The chemical problem at this site was how to cover a mixed surface, where hydrophobic side chains on helices and strands lay among charged and polar ones. The target was a putative quinol monooxygenase from Undibacterium arcticum, and the binder was a nanobody.

Target sequence: MNKFVLLVEFQVKPDDLTQFMDLVNANAHASVADEPGCLQFDVMQTLDDPCKVVLYEVYASENAFKEHMAMPHTQSFLAAGKPLVSGQKGLPMSRKAAPPIKHG

Starting nanobody: QVQLQESGGGLVQAGGSLRLSCAASGRLSSINILGWFRQAPGKEREFVAAISWSDGRTNYADSVKGRFTISRDNAKNTVYLQMNSLKPEDTAVYYCAAFEFRTYFDYDFYWGQGTQVTVSS

A model of the two together, with the target as the first chain:
Amino acid sequence: MNKFVLLVEFQVKPDDLTQFMDLVNANAHASVADEPGCLQFDVMQTLDDPCKVVLYEVYASENAFKEHMAMPHTQSFLAAGKPLVSGQKGLPMSRKAAPPIKHG
Amino acid sequence: QVQLQESGGGLVQAGGSLRLSCAASGRLSSINILGWFRQAPGKEREFVAAISWSDGRTNYADSVKGRFTISRDNAKNTVYLQMNSLKPEDTAVYYCAAFEFRTYFDYDFYWGQGTQVTVSS
């Protein structure tokens, strides 16, 4: 029952930050809405560098992540977003524990 | 290292059909997905359809589902876009795109030169 987790970091070109955030937010919403295998997709900016955008993505399986990569919303984001960033990297992980979430 | 050549564009009346072709050559072993984007004047390039190279799975933009069909001919390294029930809103330059996804967000797109599709009312 291990979920596939991906932490993605983008370094966004400063002049393109607004456009990139629009694109990545649209992709995040579409991923959760349209993909049964995408369980969570958070978009974050680091506090000391708003051009460093970090994604926290949870998929039901590695196959679900591969399906995500082929989705129309993902392809659109990757194609339009590539020129807007100066660097990117990902850290794939297997989720080993998931205590119950407290609701506020 | 990947070359894409589109063909089949042209002028057609609303309700008509066209078939686009994209011949791929070069180092294709690393290509995961081949597909089509389009760009209308003054608009951003948008996804249309794609086919996964390994298993043939297809995906379509909502605006073209039921009207467009993507297919492939592995022997010719060619991907086709059958466009039926065309609307004036489909008018755009259509670009073939090859997507190479290496490991964990190491990716690239390769683009053709584009072929014009014009749908008159």

Nothing was measured in a lab: every structure and every effect described here was computed. Numbering runs sequentially along each chain and follows no antibody scheme. A script chose the replacements, always in the binder, and each step was compared with the best design so far, the incumbent.

## Step 1: Arg57→Pro and Tyr104→Arg

Arg57 in CDR2 formed a salt bridge with target Glu67, while Tyr104 in CDR3 lay against target Phe4 and Pro92. In predicted binding, the variant was severely impaired.

Pro57 made no lasting contact, Arg104 met target Phe65 instead, and the binder's Phe101 lost hold of that ring. Removing an ion pair and putting a charge among hydrophobic residues could each have been costly.

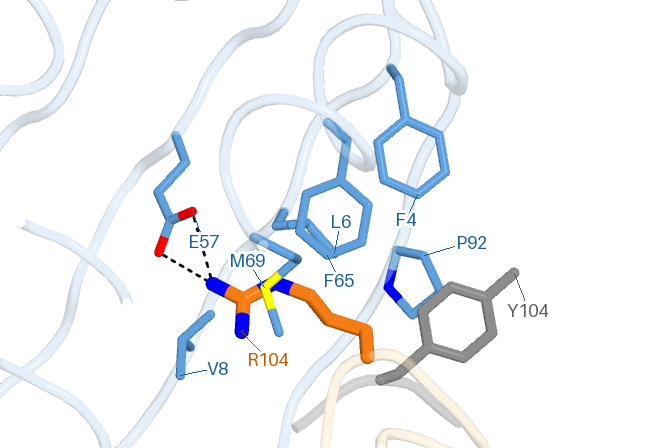
Tyr104→Arg near target Phe4, Phe65 and Pro92, with the old side chain gray, the new one orange and target residues blue. In every panel, a dashed line is a polar contact in that particular model; a bond that most other predictions lack is treated as absent in the text.

## Step 2: Phe99→Tyr and Tyr107→Phe

These replacements added one hydroxyl to CDR3 and removed another. Phe99 touched target Met69 and Leu78; Tyr107 touched Leu78, Lys82 and Gln88, with a backbone hydrogen bond to Lys82. What followed for modelled binding was a large impairment.

Tyr99 kept the same neighbors, and Phe107 kept the backbone bond but otherwise lost contact with Lys82. The binder's Arg57 also lost its salt bridge. A hydroxyl may have been awkward beside methionine and leucine, though neither replacement was tested alone.

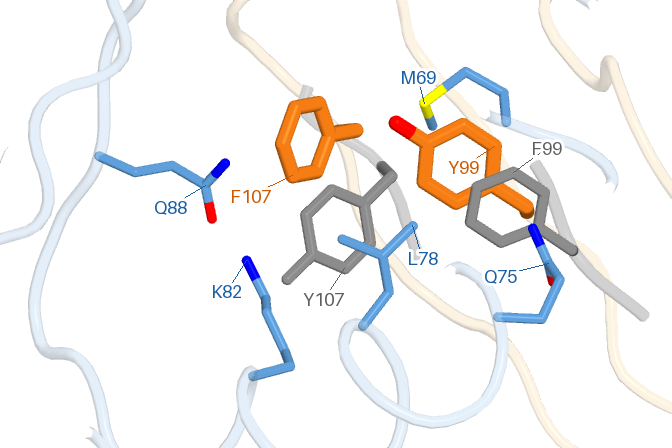
Tyr107→Phe and Phe99→Tyr with target Met69, Leu78, Lys82 and Gln88.

## Step 3: Ile33→Pro

Ile33 in CDR1 rested against Ala70 on a target helix. Compared with the incumbent, proline was predicted to reduce affinity sharply.

The variant could not be placed reliably on the target. Proline lacks a backbone NH and restricts the chain, so it may have disturbed the end of CDR1 as well as shortening its reach.

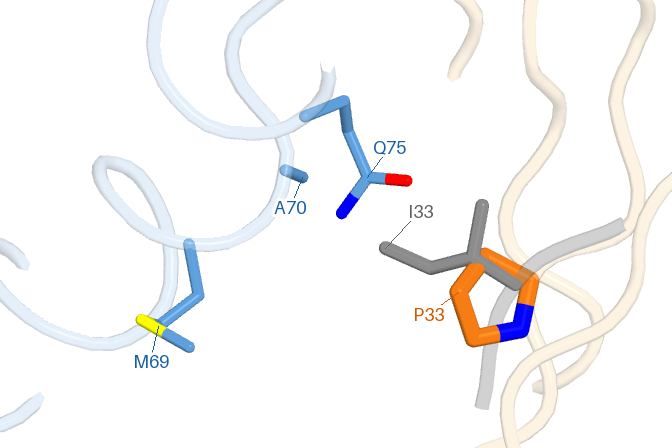
Ile33→Pro laid onto the earlier design's pose, beside target Met69, Ala70 and Gln75.

## Step 4: Asn59→Val

Asn59 in CDR2 hydrogen-bonded to the backbone of target Ala70 and touched Pro72. Placed in the incumbent, valine shifted predicted binding very unfavorably.

No dependable binding geometry emerged. Valine's side chain cannot hydrogen-bond, which suggested that the polar link to the target backbone mattered.

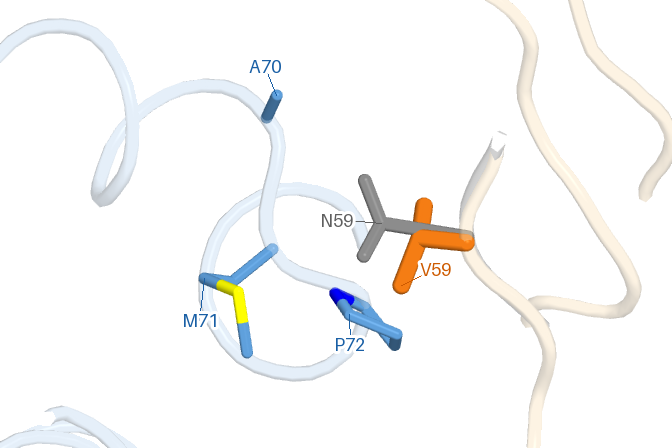
Asn59→Val overlaid on the earlier design's pose, with target Ala70, Met71 and Pro72.

## Step 5: Ser52→Thr and Phe99→Ser

Ser52 in CDR2 only grazed target Ala70, whereas Phe99 covered Met69 and Leu78. Together the replacements produced much looser computed binding.

The position of the binder became uncertain. Trading a contacting ring for a small polar group seemed the likelier cause, although the threonine could not be cleared.

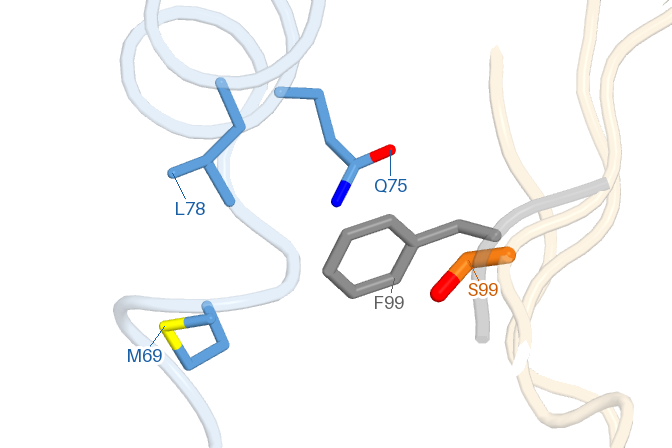
Phe99→Ser superimposed on the earlier design's pose, near target Met69, Gln75 and Leu78.

## Step 6: Tyr104→Val and Tyr107→Val

Tyr104 reached target Phe4 and Pro92 on the strands, and Tyr107 spanned Leu78, Lys82 and Gln88. The double valine variant was heavily impaired in predicted binding.

There was no trustworthy complex to inspect. Valine is hydrophobic but short, and it plausibly failed to fill the space left by one or both rings.

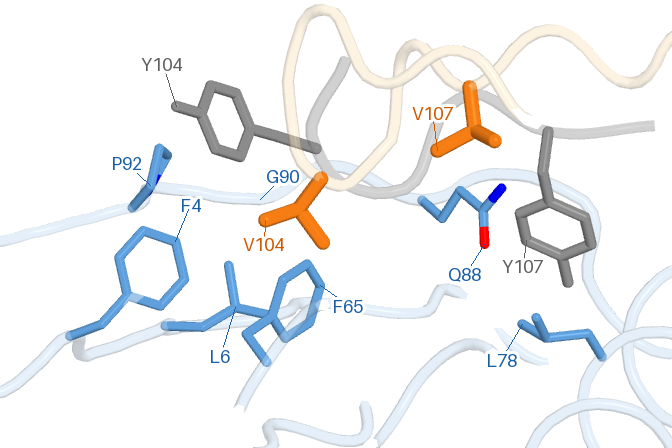
Tyr104→Val and Tyr107→Val with target Phe4, Leu78, Gln88 and Pro92.

## Step 7: Phe105→Ala

Phe105 in CDR3 sat among target Leu6, Val8, Phe10 and Phe65, and its backbone hydrogen-bonded to Gln88. The consequence for modelled binding was a clear enhancement, and the variant became the incumbent.

Ala105 kept the backbone bond and touched target Lys89, while the binder's Tyr104 gained contact with Leu6. The phenylalanine had looked well buried, but it may have crowded the site and kept its neighbor from settling against the strands.

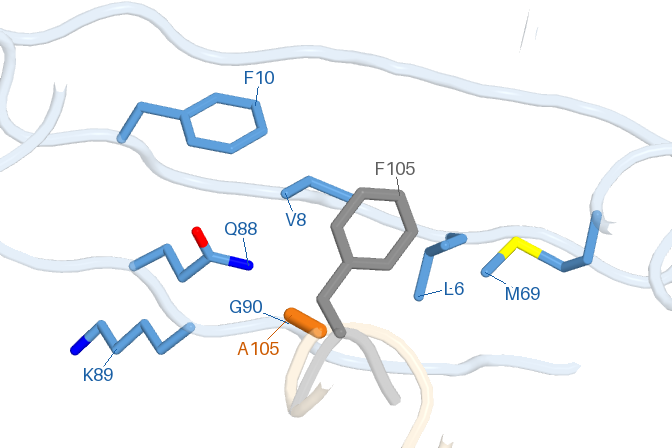
Phe105→Ala among target Leu6, Val8, Phe10, Gln88 and Lys89.

## Step 8: Ser52→Ile

Ser52 sat at the margin of the interface, just brushing target Ala70. Isoleucine was predicted to preserve affinity at about the incumbent's level.

Ile52 made fuller contact with Ala70, but a little extra hydrophobic surface at the edge apparently added little. Serine was retained.

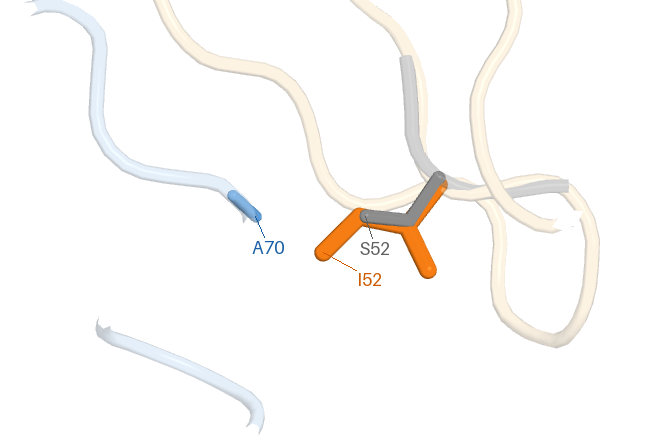
Ser52→Ile beside target Ala70.

## Step 9: Tyr104→Met and Tyr107→Met

In the incumbent, Tyr104 touched target Phe4, Leu6, Phe65 and Pro92 and hydrogen-bonded to Glu62. Tyr107 still lay across Leu78, Lys82 and Gln88. The methionines moved expected binding far in the unfavorable direction.

The modelling did not settle on a credible arrangement. Methionine has more reach than valine, so length alone seemed insufficient; its flexible chain may have been a poor substitute for a rigid shape at one or both positions.

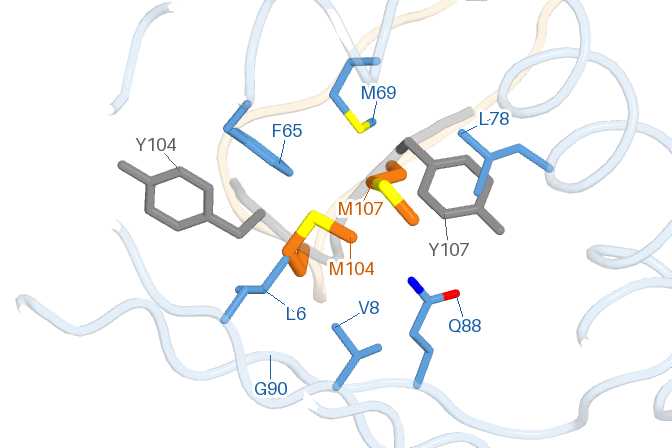
Tyr104→Met and Tyr107→Met with target Leu6, Phe65, Leu78 and Gln88.

## Step 10: Ile33→Leu and Tyr104→Ile

Ile33 touched only target Ala70, while Tyr104 combined its hydrophobic contacts on the strands and Phe65 with the bond to Glu62. The pair produced tighter predicted binding, and both were carried forward.

Leu33 reached target Gln75 as well as Ala70. Ile104 kept the hydrophobic contacts without the Glu62 bond, and the binder's Ala105 lost its backbone bond to Gln88. The credit could not be divided, but position 104 evidently did not require a ring. That cast suspicion on the loss of Tyr107 in steps 6 and 9.

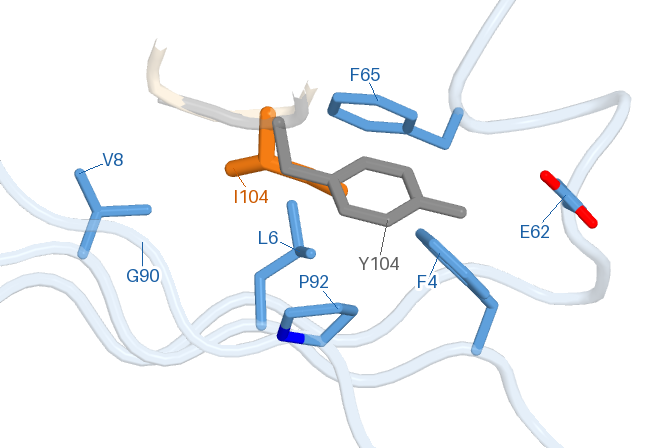
Tyr104→Ile with target Phe4, Leu6, Glu62, Phe65 and Pro92.

## Step 11: Phe99→Asn

Phe99 now contacted target Met69, Gln75 and Leu78. As modelled, binding of the asparagine variant was greatly impaired.

Asn99 merely skimmed Gln75, and the binder's Phe109 lost its own contact with that residue. This replacement came alone, making it direct evidence for Phe99, whose ring probably both covered the helical surface and supported its neighbor.

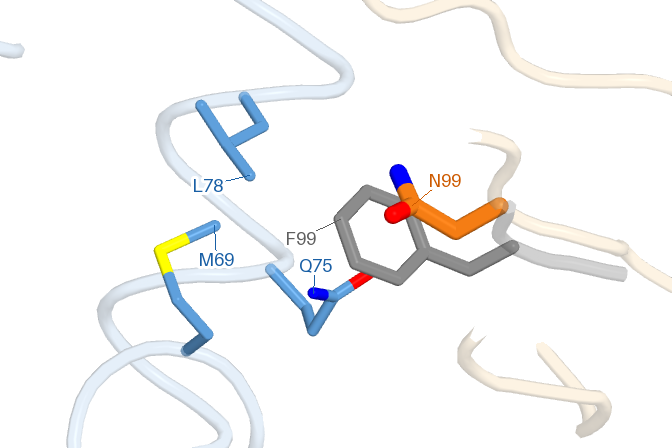
Phe99→Asn facing target Met69, Gln75 and Leu78.

## Step 12: Arg57→Ile and Phe109→Leu

Arg57 paired with target Glu67, and Phe109 in CDR3 stretched along Gln75, Leu78 and Ala79. For predicted binding, the result was a major impairment.

Ile57 found no steady partner, Leu109 kept only Ala79, and the binder's Phe99 slipped off Met69. Some hydrogen bonds to the target rearranged, but these apparently could not offset the lost ion pair, the reduced helix coverage, or both.

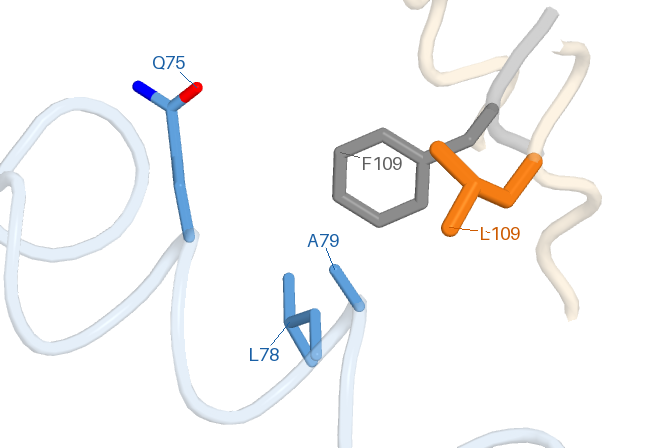
Phe109→Leu along target Gln75, Leu78 and Ala79.

## Step 13: Leu33→Pro and Phe101→Tyr

Leu33 touched target Ala70 and Gln75, and Phe101 in CDR3 touched Phe65 and Met69. Relative to the incumbent, these replacements were expected to reduce affinity.

Pro33 kept only Gln75, and Tyr101 only Met69. Proline's poor showing in step 3 made it a suspect again, although this time the complex could still be modelled and the hydroxyl may have contributed.

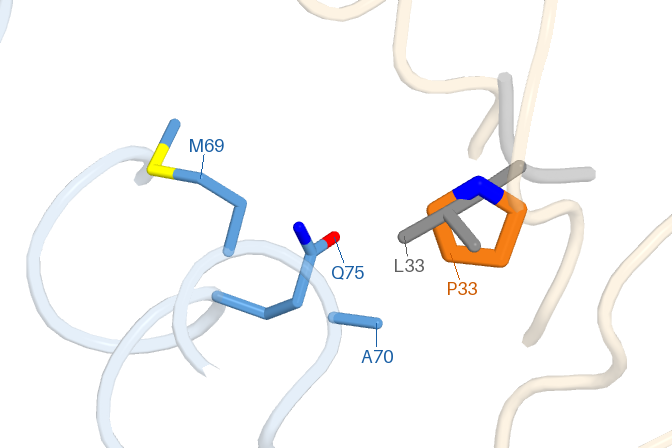
Leu33→Pro next to target Met69, Ala70 and Gln75.

## Step 14: Ala105→Leu

Ala105 lay against target strand residues Gln88 and Lys89. Leucine left predicted binding about where it was, and alanine stayed.

Leu105 added contacts with target Val8 and Gly90, but the binder's Tyr107 lost Gln88 and its Arg57 lost the salt bridge. Gains and losses may have cancelled. There was room for more than a methyl group, so the trouble with phenylalanine probably lay in its greater bulk or rigid shape.

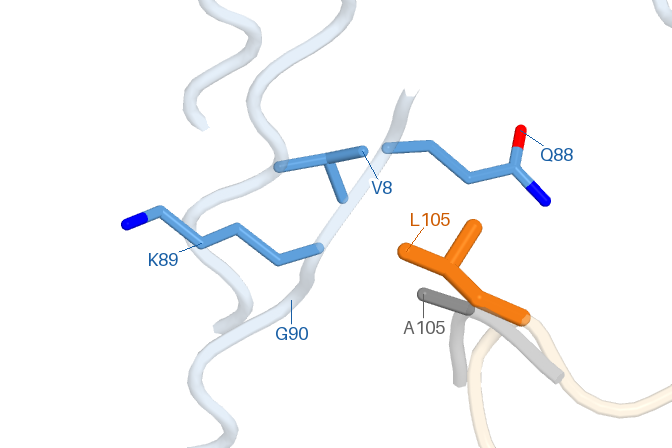
Ala105→Leu with target Val8, Gln88, Lys89 and Gly90.

## Step 15: Phe101→Leu and Ile104→Tyr

Phe101 touched target Phe65 and Met69, while Ile104 touched Phe4, Leu6, Phe65 and Pro92. The combination gave tighter computed binding and became the incumbent.

Leu101 contacted only Met69. The restored Tyr104 kept isoleucine's partners and regained the hydrogen bond to target Glu62, and the binder's Ala105 recovered its backbone bond to Gln88, though its Phe99 left Met69. A smaller residue at 101 may have helped tyrosine fit beside Phe65, but neither replacement was isolated.

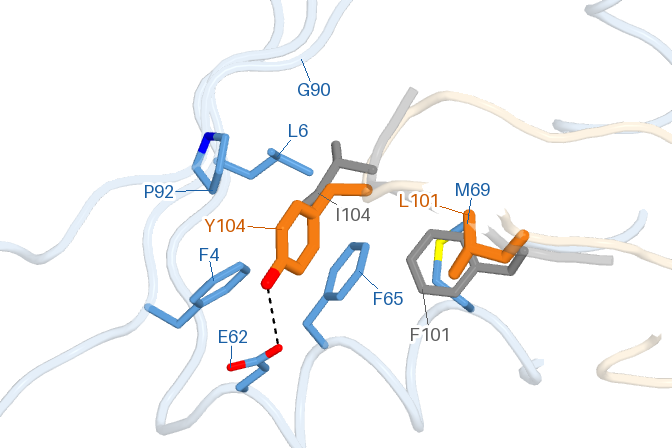
Ile104→Tyr and Phe101→Leu with target Phe4, Leu6, Glu62, Phe65 and Met69.

## Step 16: Arg57→Lys and Asp108→Glu

Arg57 formed a salt bridge with target Glu67, and Asp108 in CDR3 formed another with target Lys82. Both replacements conserved charge. In predicted binding, the variant was essentially unchanged.

Lys57 maintained its bridge, while the longer Glu108 hardly met Lys82. The exact geometry of that second ion pair therefore seemed to matter little. The incumbent stood.

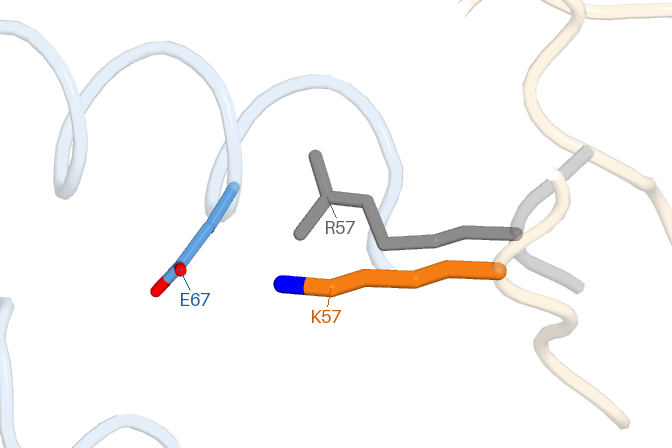
Arg57→Lys opposite target Glu67.

## Step 17: Phe99→Leu and Leu101→Phe

These replacements exchanged the ring and the branched chain. Phe99 had touched target Gln75 and Leu78, and Leu101 had touched Met69. What followed was a steep loss of modelled binding.

Leu99 made only glancing contacts with Met69 and Leu78, while Phe101 reached just Met69. Elsewhere, the binder's Leu33 lost Gln75 and its Tyr104 lost Phe4. Since phenylalanine at 101 had served in earlier incumbents, losing the ring at 99 was the likelier cause.

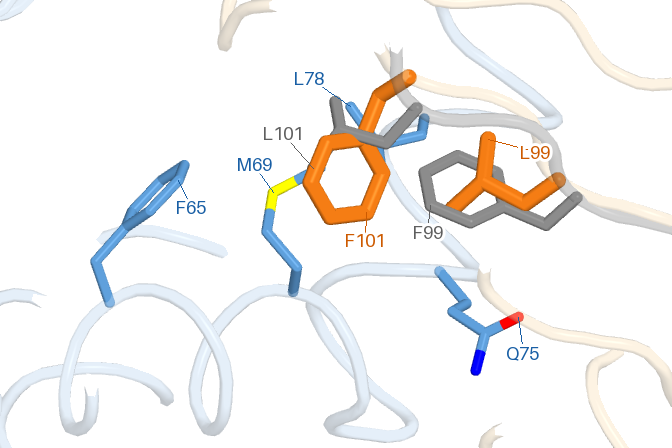
Phe99→Leu and Leu101→Phe with target Phe65, Met69, Gln75 and Leu78.

## Step 18: Asn59→Ser and Phe99→Ile

Asn59 bonded to the backbone of target Ala70 and touched Pro72; Phe99 lay against Gln75 and Leu78. This pair was predicted to weaken affinity greatly.

Ser59 preserved the hydrogen bond but lost Pro72, and Ile99 scarcely reached its partners. Binder framework residues Glu44 and Phe47 lost hydrogen bonds to target Gln19 and Ser76, suggesting that the whole nanobody had shifted. The result fitted a need for phenylalanine at 99, without excluding a cost from serine.

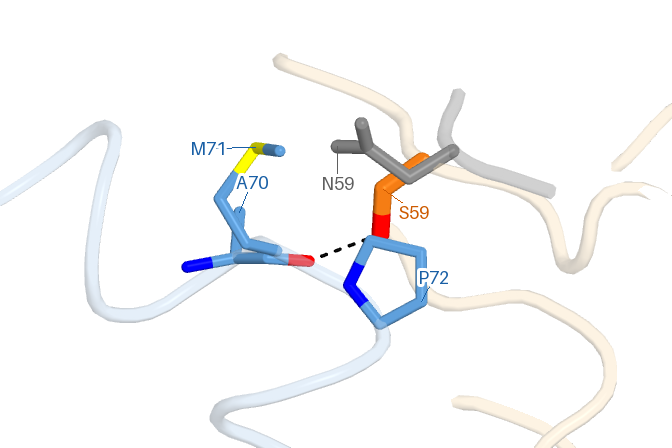
Asn59→Ser beside target Ala70, Met71 and Pro72.

## What this target wanted

The best design was the incumbent from step 15, which differed from the start by Ile33→Leu, Phe101→Leu and Phe105→Ala. Its predicted binding was far better than the start's, and its interface was modelled with confidence.

Final nanobody: QVQLQESGGGLVQAGGSLRLSCAASGRLSSINLLGWFRQAPGKEREFVAAISWSDGRTNYADSVKGRFTISRDNAKNTVYLQMNSLKPEDTAVYYCAAFELRTYADYDFYWGQGTQVTVSS

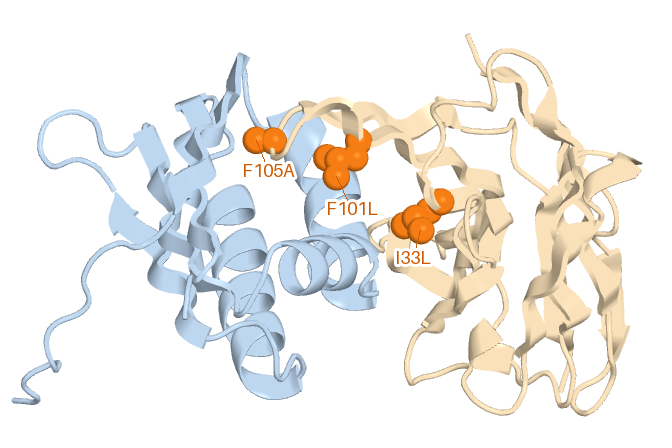
The whole final complex, with the target pale blue, the binder pale orange and side chains that differ from the start as orange spheres.

The predictions favored an aromatic face against the target helix bearing Gln75, Leu78 and Ala79. Binder Phe99 had the strongest support, since every variant lacking it fared much worse. Tyr107 and Phe109 also appeared worth keeping, although they were only replaced in pairs. Framework Phe37, Phe47 and Trp111 extended this face but were never varied.

Toward the target's strands, the predictions favored a substantial hydrophobic residue at binder position 104, either isoleucine or a tyrosine able to bond to target Glu62, beside alanine or leucine at 105. Leucine at 33 and 101 suited the target surface around Met69 and Ala70, though each arrived with another replacement.

Among the binder's polar positions, the predictions favored Asn59 against the backbone of target Ala70, and probably a positive charge at 57 facing Glu67. Position 108 tolerated either acid, and extra bulk at 52 gained nothing. They argued against proline at 33, valine at 59, phenylalanine at 105 and giving up the ring at 99.